# A Helical Minibinder for Endoribonuclease L-PSP

The surface covered by this minibinder lay across helices and loops of endoribonuclease L-PSP from Alphaproteobacteria. Leucine, valine, alanine and glycine gave it a nonpolar patch, accompanied by polar and charged residues. The 87-residue binder met it mainly through its second and third helices.

Target sequence: MSPASKSKQVIGGANIEGLPISLAVKFGDLVFVSGTVAFDDEDRIVTGGIGAETLQTFRNIEKVLASAGCSLADILKVNVILSDSGDFDQFNAVYKTLFPKNPPARVTMAARLTIDARIEVDVVAGIGAGG

Starting binder sequence: QTEEELEREIDALLEEFREEVRRGEATDESVDDFFKRFHELVKEYDGFDDEFPEEMYDYFLEFYEIFEEFRKQQRAKRRDRRRRRRR

A model of the two together, with the target as the first chain:
């Protein structure tokens, strides 16, 4: 494969907020979505706790996936970082509603995030993977 | 707890939050309380290992719509307070 024939496709914007990050990258039928947090339309982390942040984060991911022709049902892998492991059960209750059948593979860990947020999520989706 | 009972209780919880928002009485604590109570409902339903009701995503979207209205009200209250202070 020559350099001119690479098929990686940037989705939804590159160099987000001046950082060397694409919002998502498509390669073949796979879509890799960058770490996403619960920003609202004013670029603020929503208030209301881990439930609200989980809800908003997955709505944000859903919008990115839609621009690539996917939905949450097409997600194959989810990586979750919680800033407080004590939030796991409430996070998971909301998460269960998003994947009622055949949930994706997942890892969940706790770590200090680089911004003041309770959760950050990235996903890999496959176009058409949800049927 | 059965699927029918879970759905009935989720509907009641959503309606309660919707009414708080409609009356202008909802707060960030109202949102947090909703999710804590939602968590308790899901925990009681945890008898289905492989499948949850397909309607759960529709409830999630419904809550998001109510939450959006709440956020709009909060923005409007901030603007009204600013106008009052400038008088």
């Amino acid at each position: 494969m020559s350099p001119a024939s690479k098929s990686k496709q940037v989705i939804g914007g590159a160099n987000i907020e001046g950082l060397p990050i694409s919002l998502a990258v498509k390669f073949g039928d796979l879509v890799f979505v960058s770490g996403t947090v619960a920003f609202d339309d004013e670029d603020r982390i929503v208030t209301g706790g881990i439930g609200a942040e989980t809800l908003q984060t997955f709505r944000n991911i859903e919008k990115v996936l839609a621009s690539a022709g996917c939905s949450l049902a097409d997600i194959l892998k989810v990586n979750v970082i919680l800033s407080d492991s004590g939030d796991f059960d409430q996070f998971n209750a909301v998460y269960k509603t998003l994947f009622p059948k055949n949930p994706p593979a997942r890892v969940t860990m706790a770590a200090r995030l680089t911004i003041d947020a309770r959760i950050e999520v990235d996903v890999v989706a496959g176009i058409g993977a949800g049927g | 707890q059965t699927e029918e009972e879970l759905e009935r209780e989720i509907d009641a919880l959503l309606e309660e939050f919707r009414e708080e928002v409609r009356r202008g009485e909802a707060t960030d604590e109202s949102v947090d309380d909703f999710f804590k109570r939602f968590h308790e409902l899901v925990k009681e339903y945890d008898g289905f290992d492989d499948e949850f009701p397909e309607e759960m995503y529709d409830y999630f979207l419904e809550f998001y719509e109510i939450f959006e209205e709440f956020r709009k009200q909060q923005r409007a209250k901030r603007r009204d307070r600013r106008r009052r202070r400038r008088r």

All structures and binding effects described here were computed, and none was measured. At each step, a script introduced mutations into the current lead, the best design so far, and the variant was compared with that lead.

## Step 1: D28H, H39Q and D46K

Together, D28H, H39Q and D46K were predicted to be severely damaging. In binder helix 2, D28 had hydrogen-bonded to target T47, and H39 had rested against target D89, Q90 and A93. The binder's loop residue D46 had formed a salt bridge with target K96, so charge reversal may have introduced repulsion. The variant had no reliable modelled pose to confirm this and was discarded.

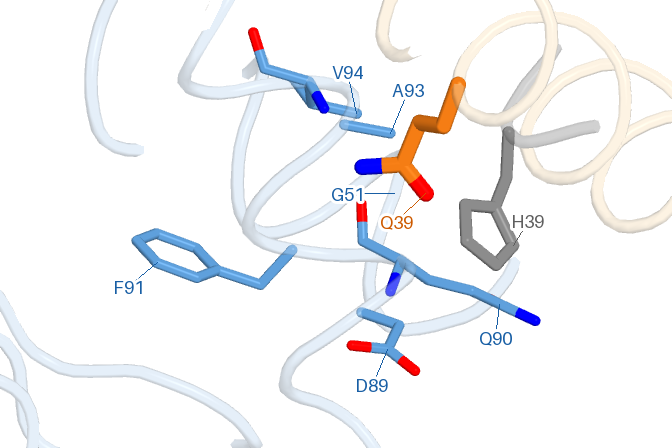
H39Q overlaid on the earlier pose, with the old side chain gray, the new one orange, and target residues including D89, Q90 and A93 blue. Each close-up shows one of several predicted models, with close polar atoms joined by dashes; some don't hold up in repeat predictions, and the text doesn't count them.

## Step 2: V31E and F38G

The helix 2 pair V31E and F38G ranked far lower than the current lead. V31 had touched target G48, and F38 target T97. No dependable complex emerged, perhaps because glutamate put charge into a close contact, or because glycine removed a ring and loosened the helix.

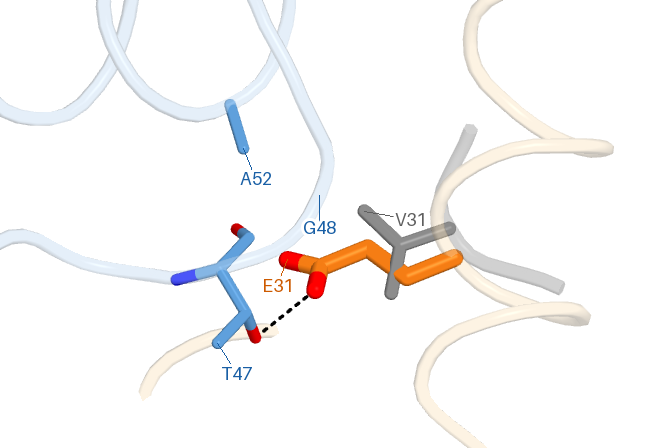
V31E beside target T47, G48 and A52.

## Step 3: K36E, F67Y and E68S

Combining K36E, F67Y and E68S gave a much poorer predicted binder, whose placement was uncertain. K36 and E68 had only grazed target Q90 and Q56, respectively, whereas F67 in helix 3 had lain against target V46 and A52. A hydroxyl may have suited those nonpolar neighbours badly, although the charge changes could also have mattered.

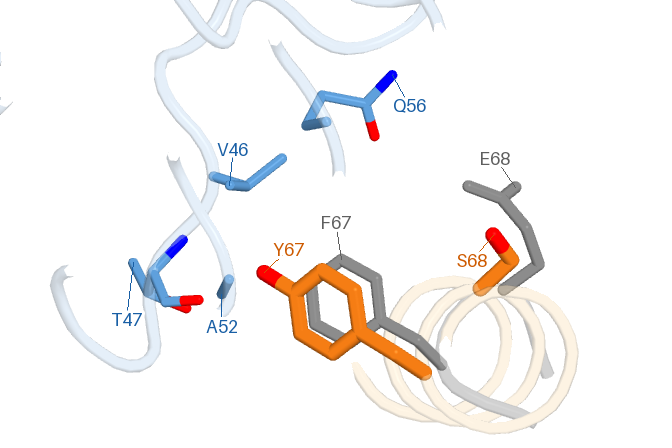
F67Y and E68S overlaid on the earlier pose near target V46, A52 and Q56.

## Step 4: F35L, F38L and E51Q

F35L, F38L and E51Q were predicted to diminish binding sharply. F35 in helix 2 had covered target G51, A52, L55 and V94, while F38 and E51 had met target T97 and K101, respectively. Leucine is hydrophobic but lacks a broad aromatic face, so packing may have suffered. No trustworthy pose was available to check this.

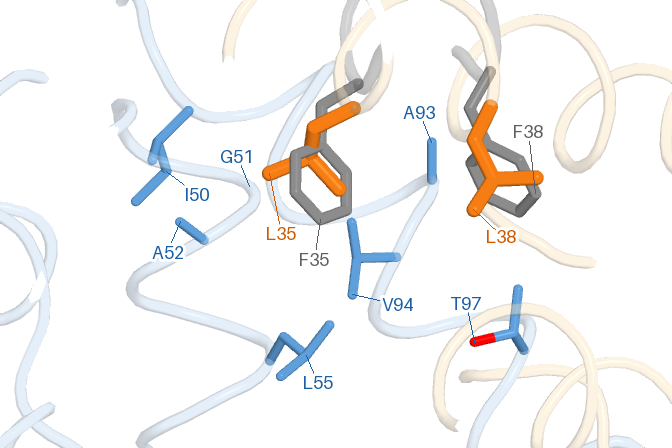
F35L and F38L superimposed on the earlier pose beside target G51, A52, V94 and T97.

## Step 5: F35M and F52Y

With F35M and F52Y, the design ranked far lower and could not be placed with confidence. Binder F52, in helix 3, had contacted target K96 and P100 and shared a backbone hydrogen bond with the latter. Either its added hydroxyl or the flexible methionine replacing the F35 ring could have disturbed the fit.

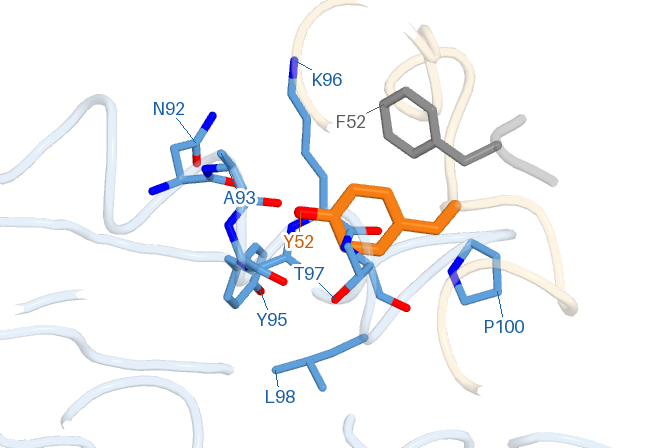
F52Y overlaid on the earlier pose near target K96 and P100.

## Step 6: V31N, M56I and R71W

A large loss of predicted binding followed V31N, M56I and R71W. V31 had touched target G48, M56 in helix 3 had touched target T97, and R71 had formed salt bridges with target D40 and D41. Tryptophan cannot pair charges, and asparagine and isoleucine can be awkward in helices, but the unresolved pose left the cause open.

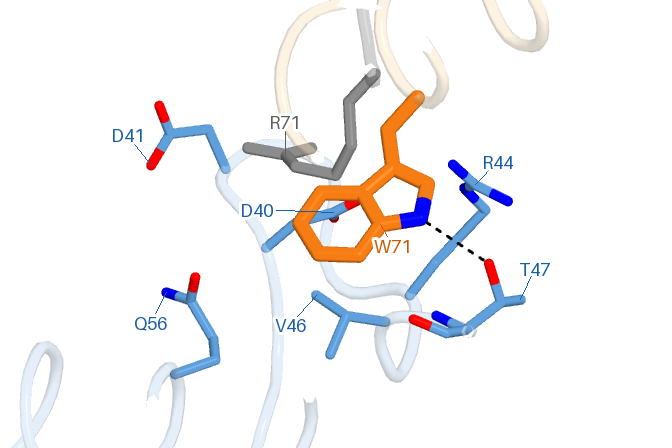
R71W near target D40, D41 and V46.

## Step 7: F38L

On its own, F38L made a poorer predicted binder. The phenylalanine had reached target T97, whereas leucine found no stable partner, and the salt bridge from binder R71 to target D41 also disappeared. The larger ring probably provided reach that leucine lacked, and F38 was retained.

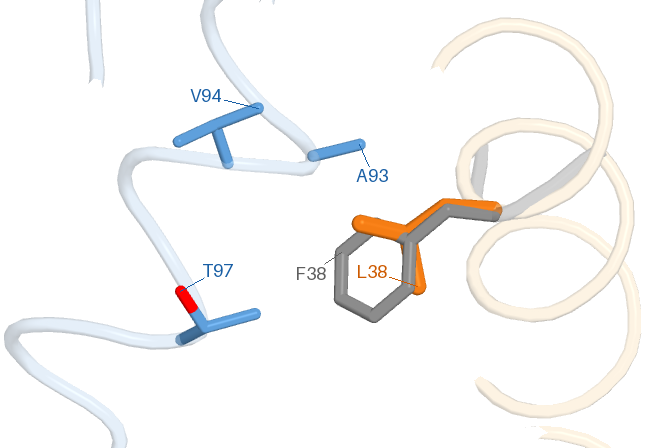
F38L facing target A93, V94 and T97.

## Step 8: E51N

E51N was predicted to be tolerated, with little change in rank. The shorter, neutral side chain in helix 3 lost contact with target K101, and binder F52 lost its backbone bond to target P100. In possible compensation, binder Y57 gained a backbone bond to target T97, while F67 and R71 reached target L55 and V46, respectively. The mutation was not kept.

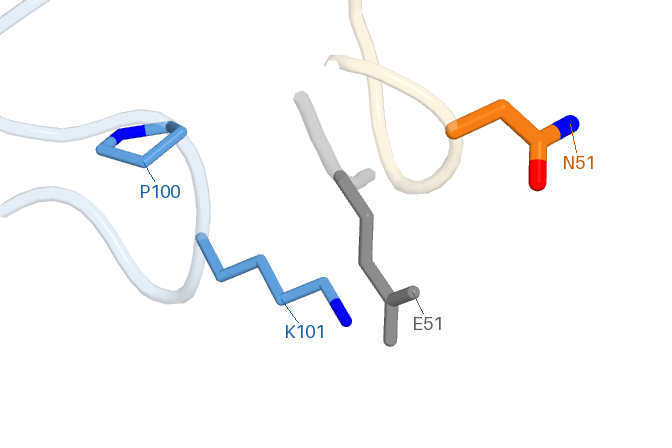
E51N beside target P100 and K101.

## Step 9: F35V and F52I

The variant carrying F35V and F52I ranked far lower. Smaller, branched side chains replaced the rings that had met the target around G51 and P100. They may have left gaps or destabilized the binder's helices, though modelling gave no credible arrangement to inspect.

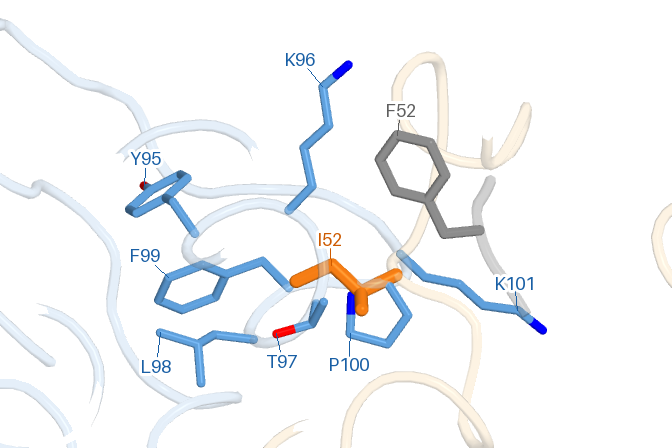
F52I superimposed on the earlier pose near target K96, P100 and K101.

## Step 10: K36R, H39F and F60Y

K36R, H39F and F60Y were jointly predicted to be very damaging. K36R preserved charge at a marginal contact, but H39F put a nonpolar ring where histidine had met target D89 and Q90. In helix 3, F60Y added a hydroxyl to a ring that had contacted target L55, V94 and L98. The pose was uncertain, and the individual effects could not be separated.

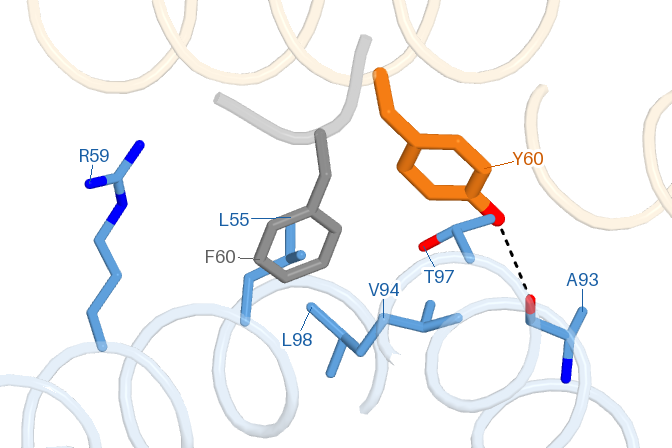
F60Y among target L55, R59, V94 and L98.

## Step 11: F35D and F52I

Pairing F35D with F52I produced a much poorer predicted binder with no well-defined pose. Burying aspartate against target A52, L55 and V94 would probably be costly, since it would shed water without gaining a countercharge. The binder's ring beside target P100 was also removed, so either change could have contributed.

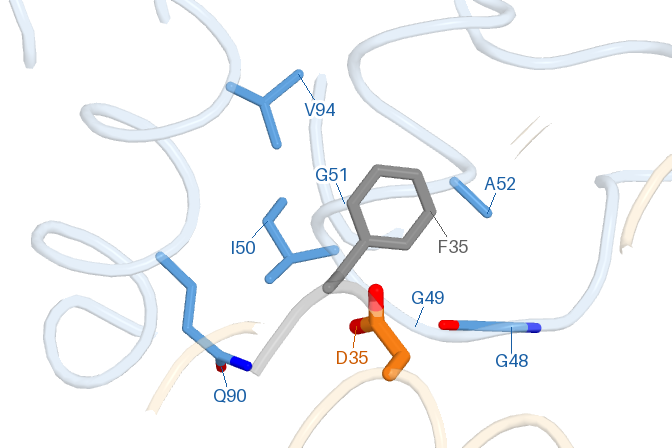
F35D near target G51, A52 and V94.

## Step 12: V31T and F52M

Predicted binding diminished steeply with V31T and F52M. Threonine added polarity where valine had touched target G48, and methionine replaced the ring beside target K96 and P100. With no convincing complex, contacts could not explain the loss. The starting design remained the current lead.

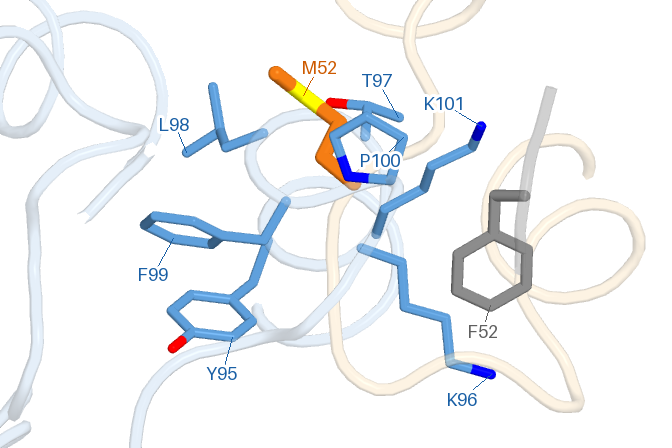
F52M overlaid on the earlier pose beside target K96 and P100.

## Step 13: H39A and R71Q

H39A and R71Q were predicted to be advantageous, and their variant became the current lead. Of histidine's target partners, alanine kept only Q90. Glutamine gave up the salt bridges to target D40 and D41, instead touching V46 and hydrogen-bonding to Q56.

Elsewhere, binder K36 settled against target Q90, binder K43 paired with target D89, and a backbone bond from Y57 to target T97 appeared as that from F52 to target P100 vanished. Smaller side chains may have allowed the helices to reseat, but neither mutation was tested alone.

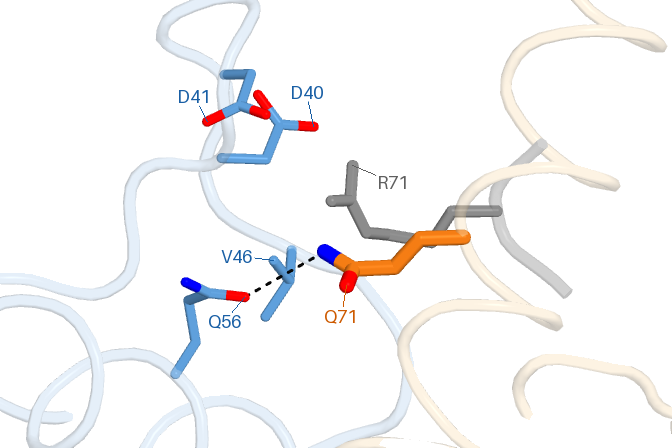
R71Q with target D40, D41, V46 and Q56.

## Step 14: K36A

K36A ranked about level with the current lead and was not carried forward. Lysine in helix 2 had leaned on target Q90, which alanine scarcely reached, suggesting that this contact contributed little.

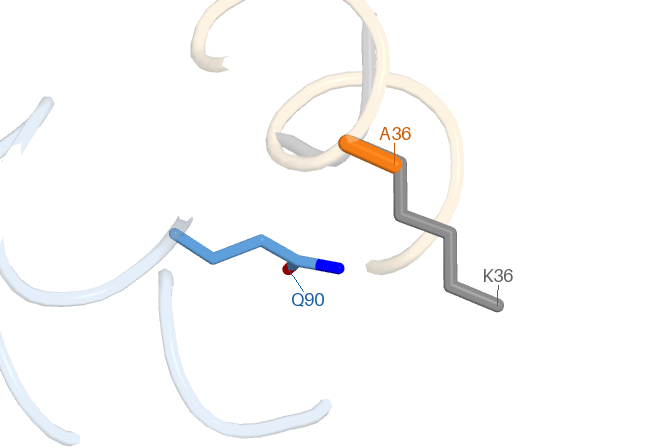
K36A beside target Q90.

## Step 15: P53A

The single mutation P53A was predicted to boost binding and was adopted. Proline, early in helix 3, had only brushed target P100, whereas alanine nestled against both P100 and K101. Removing proline's backbone constraint may have let this end of the helix fit more closely.

Binder V42 gained a backbone hydrogen bond to target K96, F48 met target P100, and D50 formed a salt bridge with target K101. In exchange, binder K43, F52 and E54 lost their respective contacts with target D89, K96 and K101.

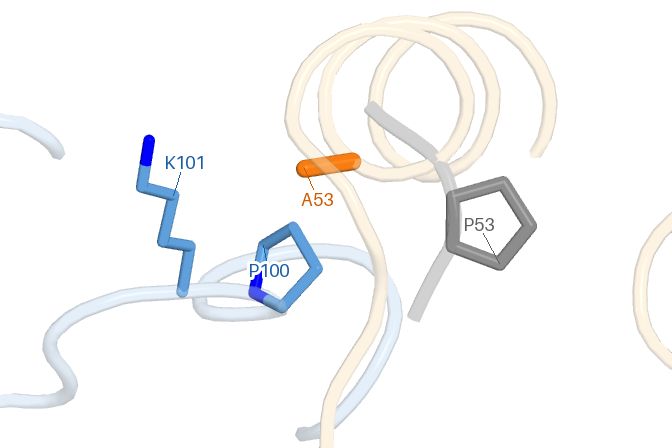
P53A next to target P100 and K101.

## Step 16: D28P, Y57N and F60Y

D28P, Y57N and F60Y yielded a better predicted binder, which became the current lead. P28 still touched target T47, without aspartate's hydrogen bond or its contact with target G48. Y57 had hydrogen-bonded to target E62 and the T97 backbone; the shorter N57 bonded to the target backbone at T97 and L98 and touched P100. Y60 kept target L55 and L98, exchanged F58 and R59 for L72 and T97, and took over the bond to E62.

F60Y had also been part of the damaging combination in step 10, when Y57 was present. Shortening residue 57 may have freed target E62 for the new hydroxyl, although other differences between those variants left this unproven.

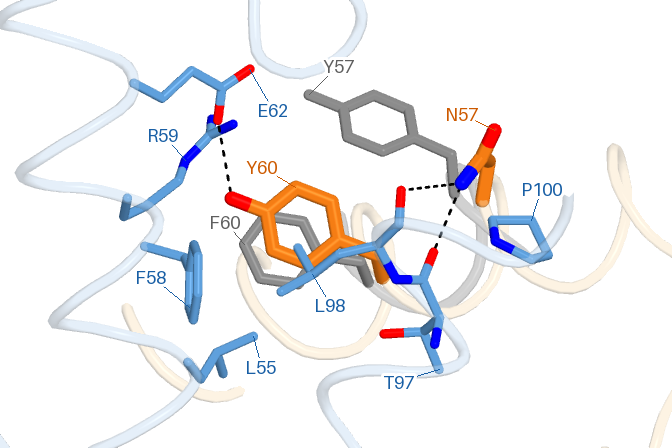
F60Y and Y57N near target L55, E62, T97, L98 and P100.

## Step 17: A39S, M56L and F67L

A39S, M56L and F67L ranked far lower and were rejected. Serine added a hydrogen bond to the backbone of target D89, but L56 lost target K96 and P100, keeping T97, and L67 lost target V46. Backbone bonds from binder V42 and Y45 to target K96 disappeared, as did the salt bridge from D50 to target K101. These losses apparently outweighed the gains, which included binder D32 touching target G49 and K43 pairing with target D89.

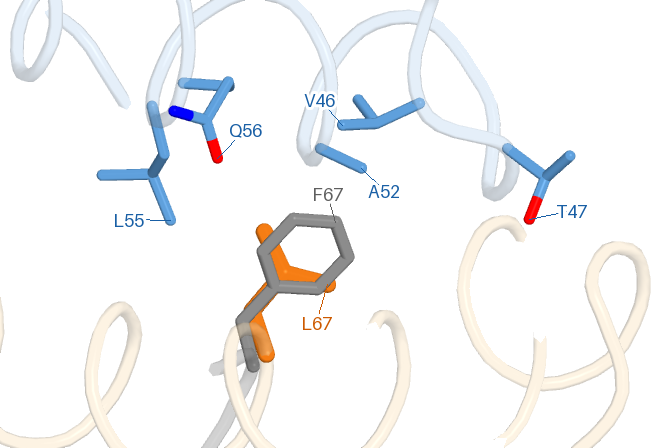
F67L beside target V46, A52 and L55.

## The resulting design

The overall best design came from step 16. It carried D28P, H39A, P53A, Y57N, F60Y and R71Q, ranked far higher than the start, and had a confidently predicted interface.

Final binder sequence: QTEEELEREIDALLEEFREEVRRGEATPESVDDFFKRFAELVKEYDGFDDEFAEEMNDYYLEFYEIFEEFQKQQRAKRRDRRRRRRR

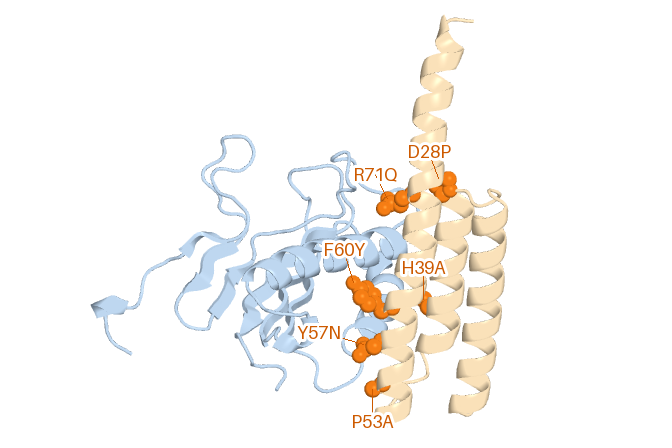
The final complex, with the target pale blue, the binder pale orange, and side chains that differ from the start as orange spheres.

## What this target wants from a binder

The predictions favored an aromatic centre, with binder F35, Y60, F63, Y64 and F67 covering the target patch around A52, L55, V94 and L98, and F38 reaching target A93 and T97. The direct evidence was clearest for F38, where leucine alone was damaging.

Around that centre, they favored compact residues and well-placed hydrogen bonds. Alanine at binder position 53 suited target P100 and K101. Supported only in combinations were A39 beside target Q90, Q71 bonding to target Q56, P28 against target T47, and N57 bonding to the target backbone while Y60 engaged target E62. Binder positions 36 and 51 tolerated smaller, neutral residues.

The predictions argued against shrinking the binder's rings at 35, 38 and 67, making position 31 polar, or replacing F52 or M56. Apart from F38L, these cautions rested on grouped mutations, and as F60Y showed, a substitution from a damaging group could belong to an advantageous one in different surroundings.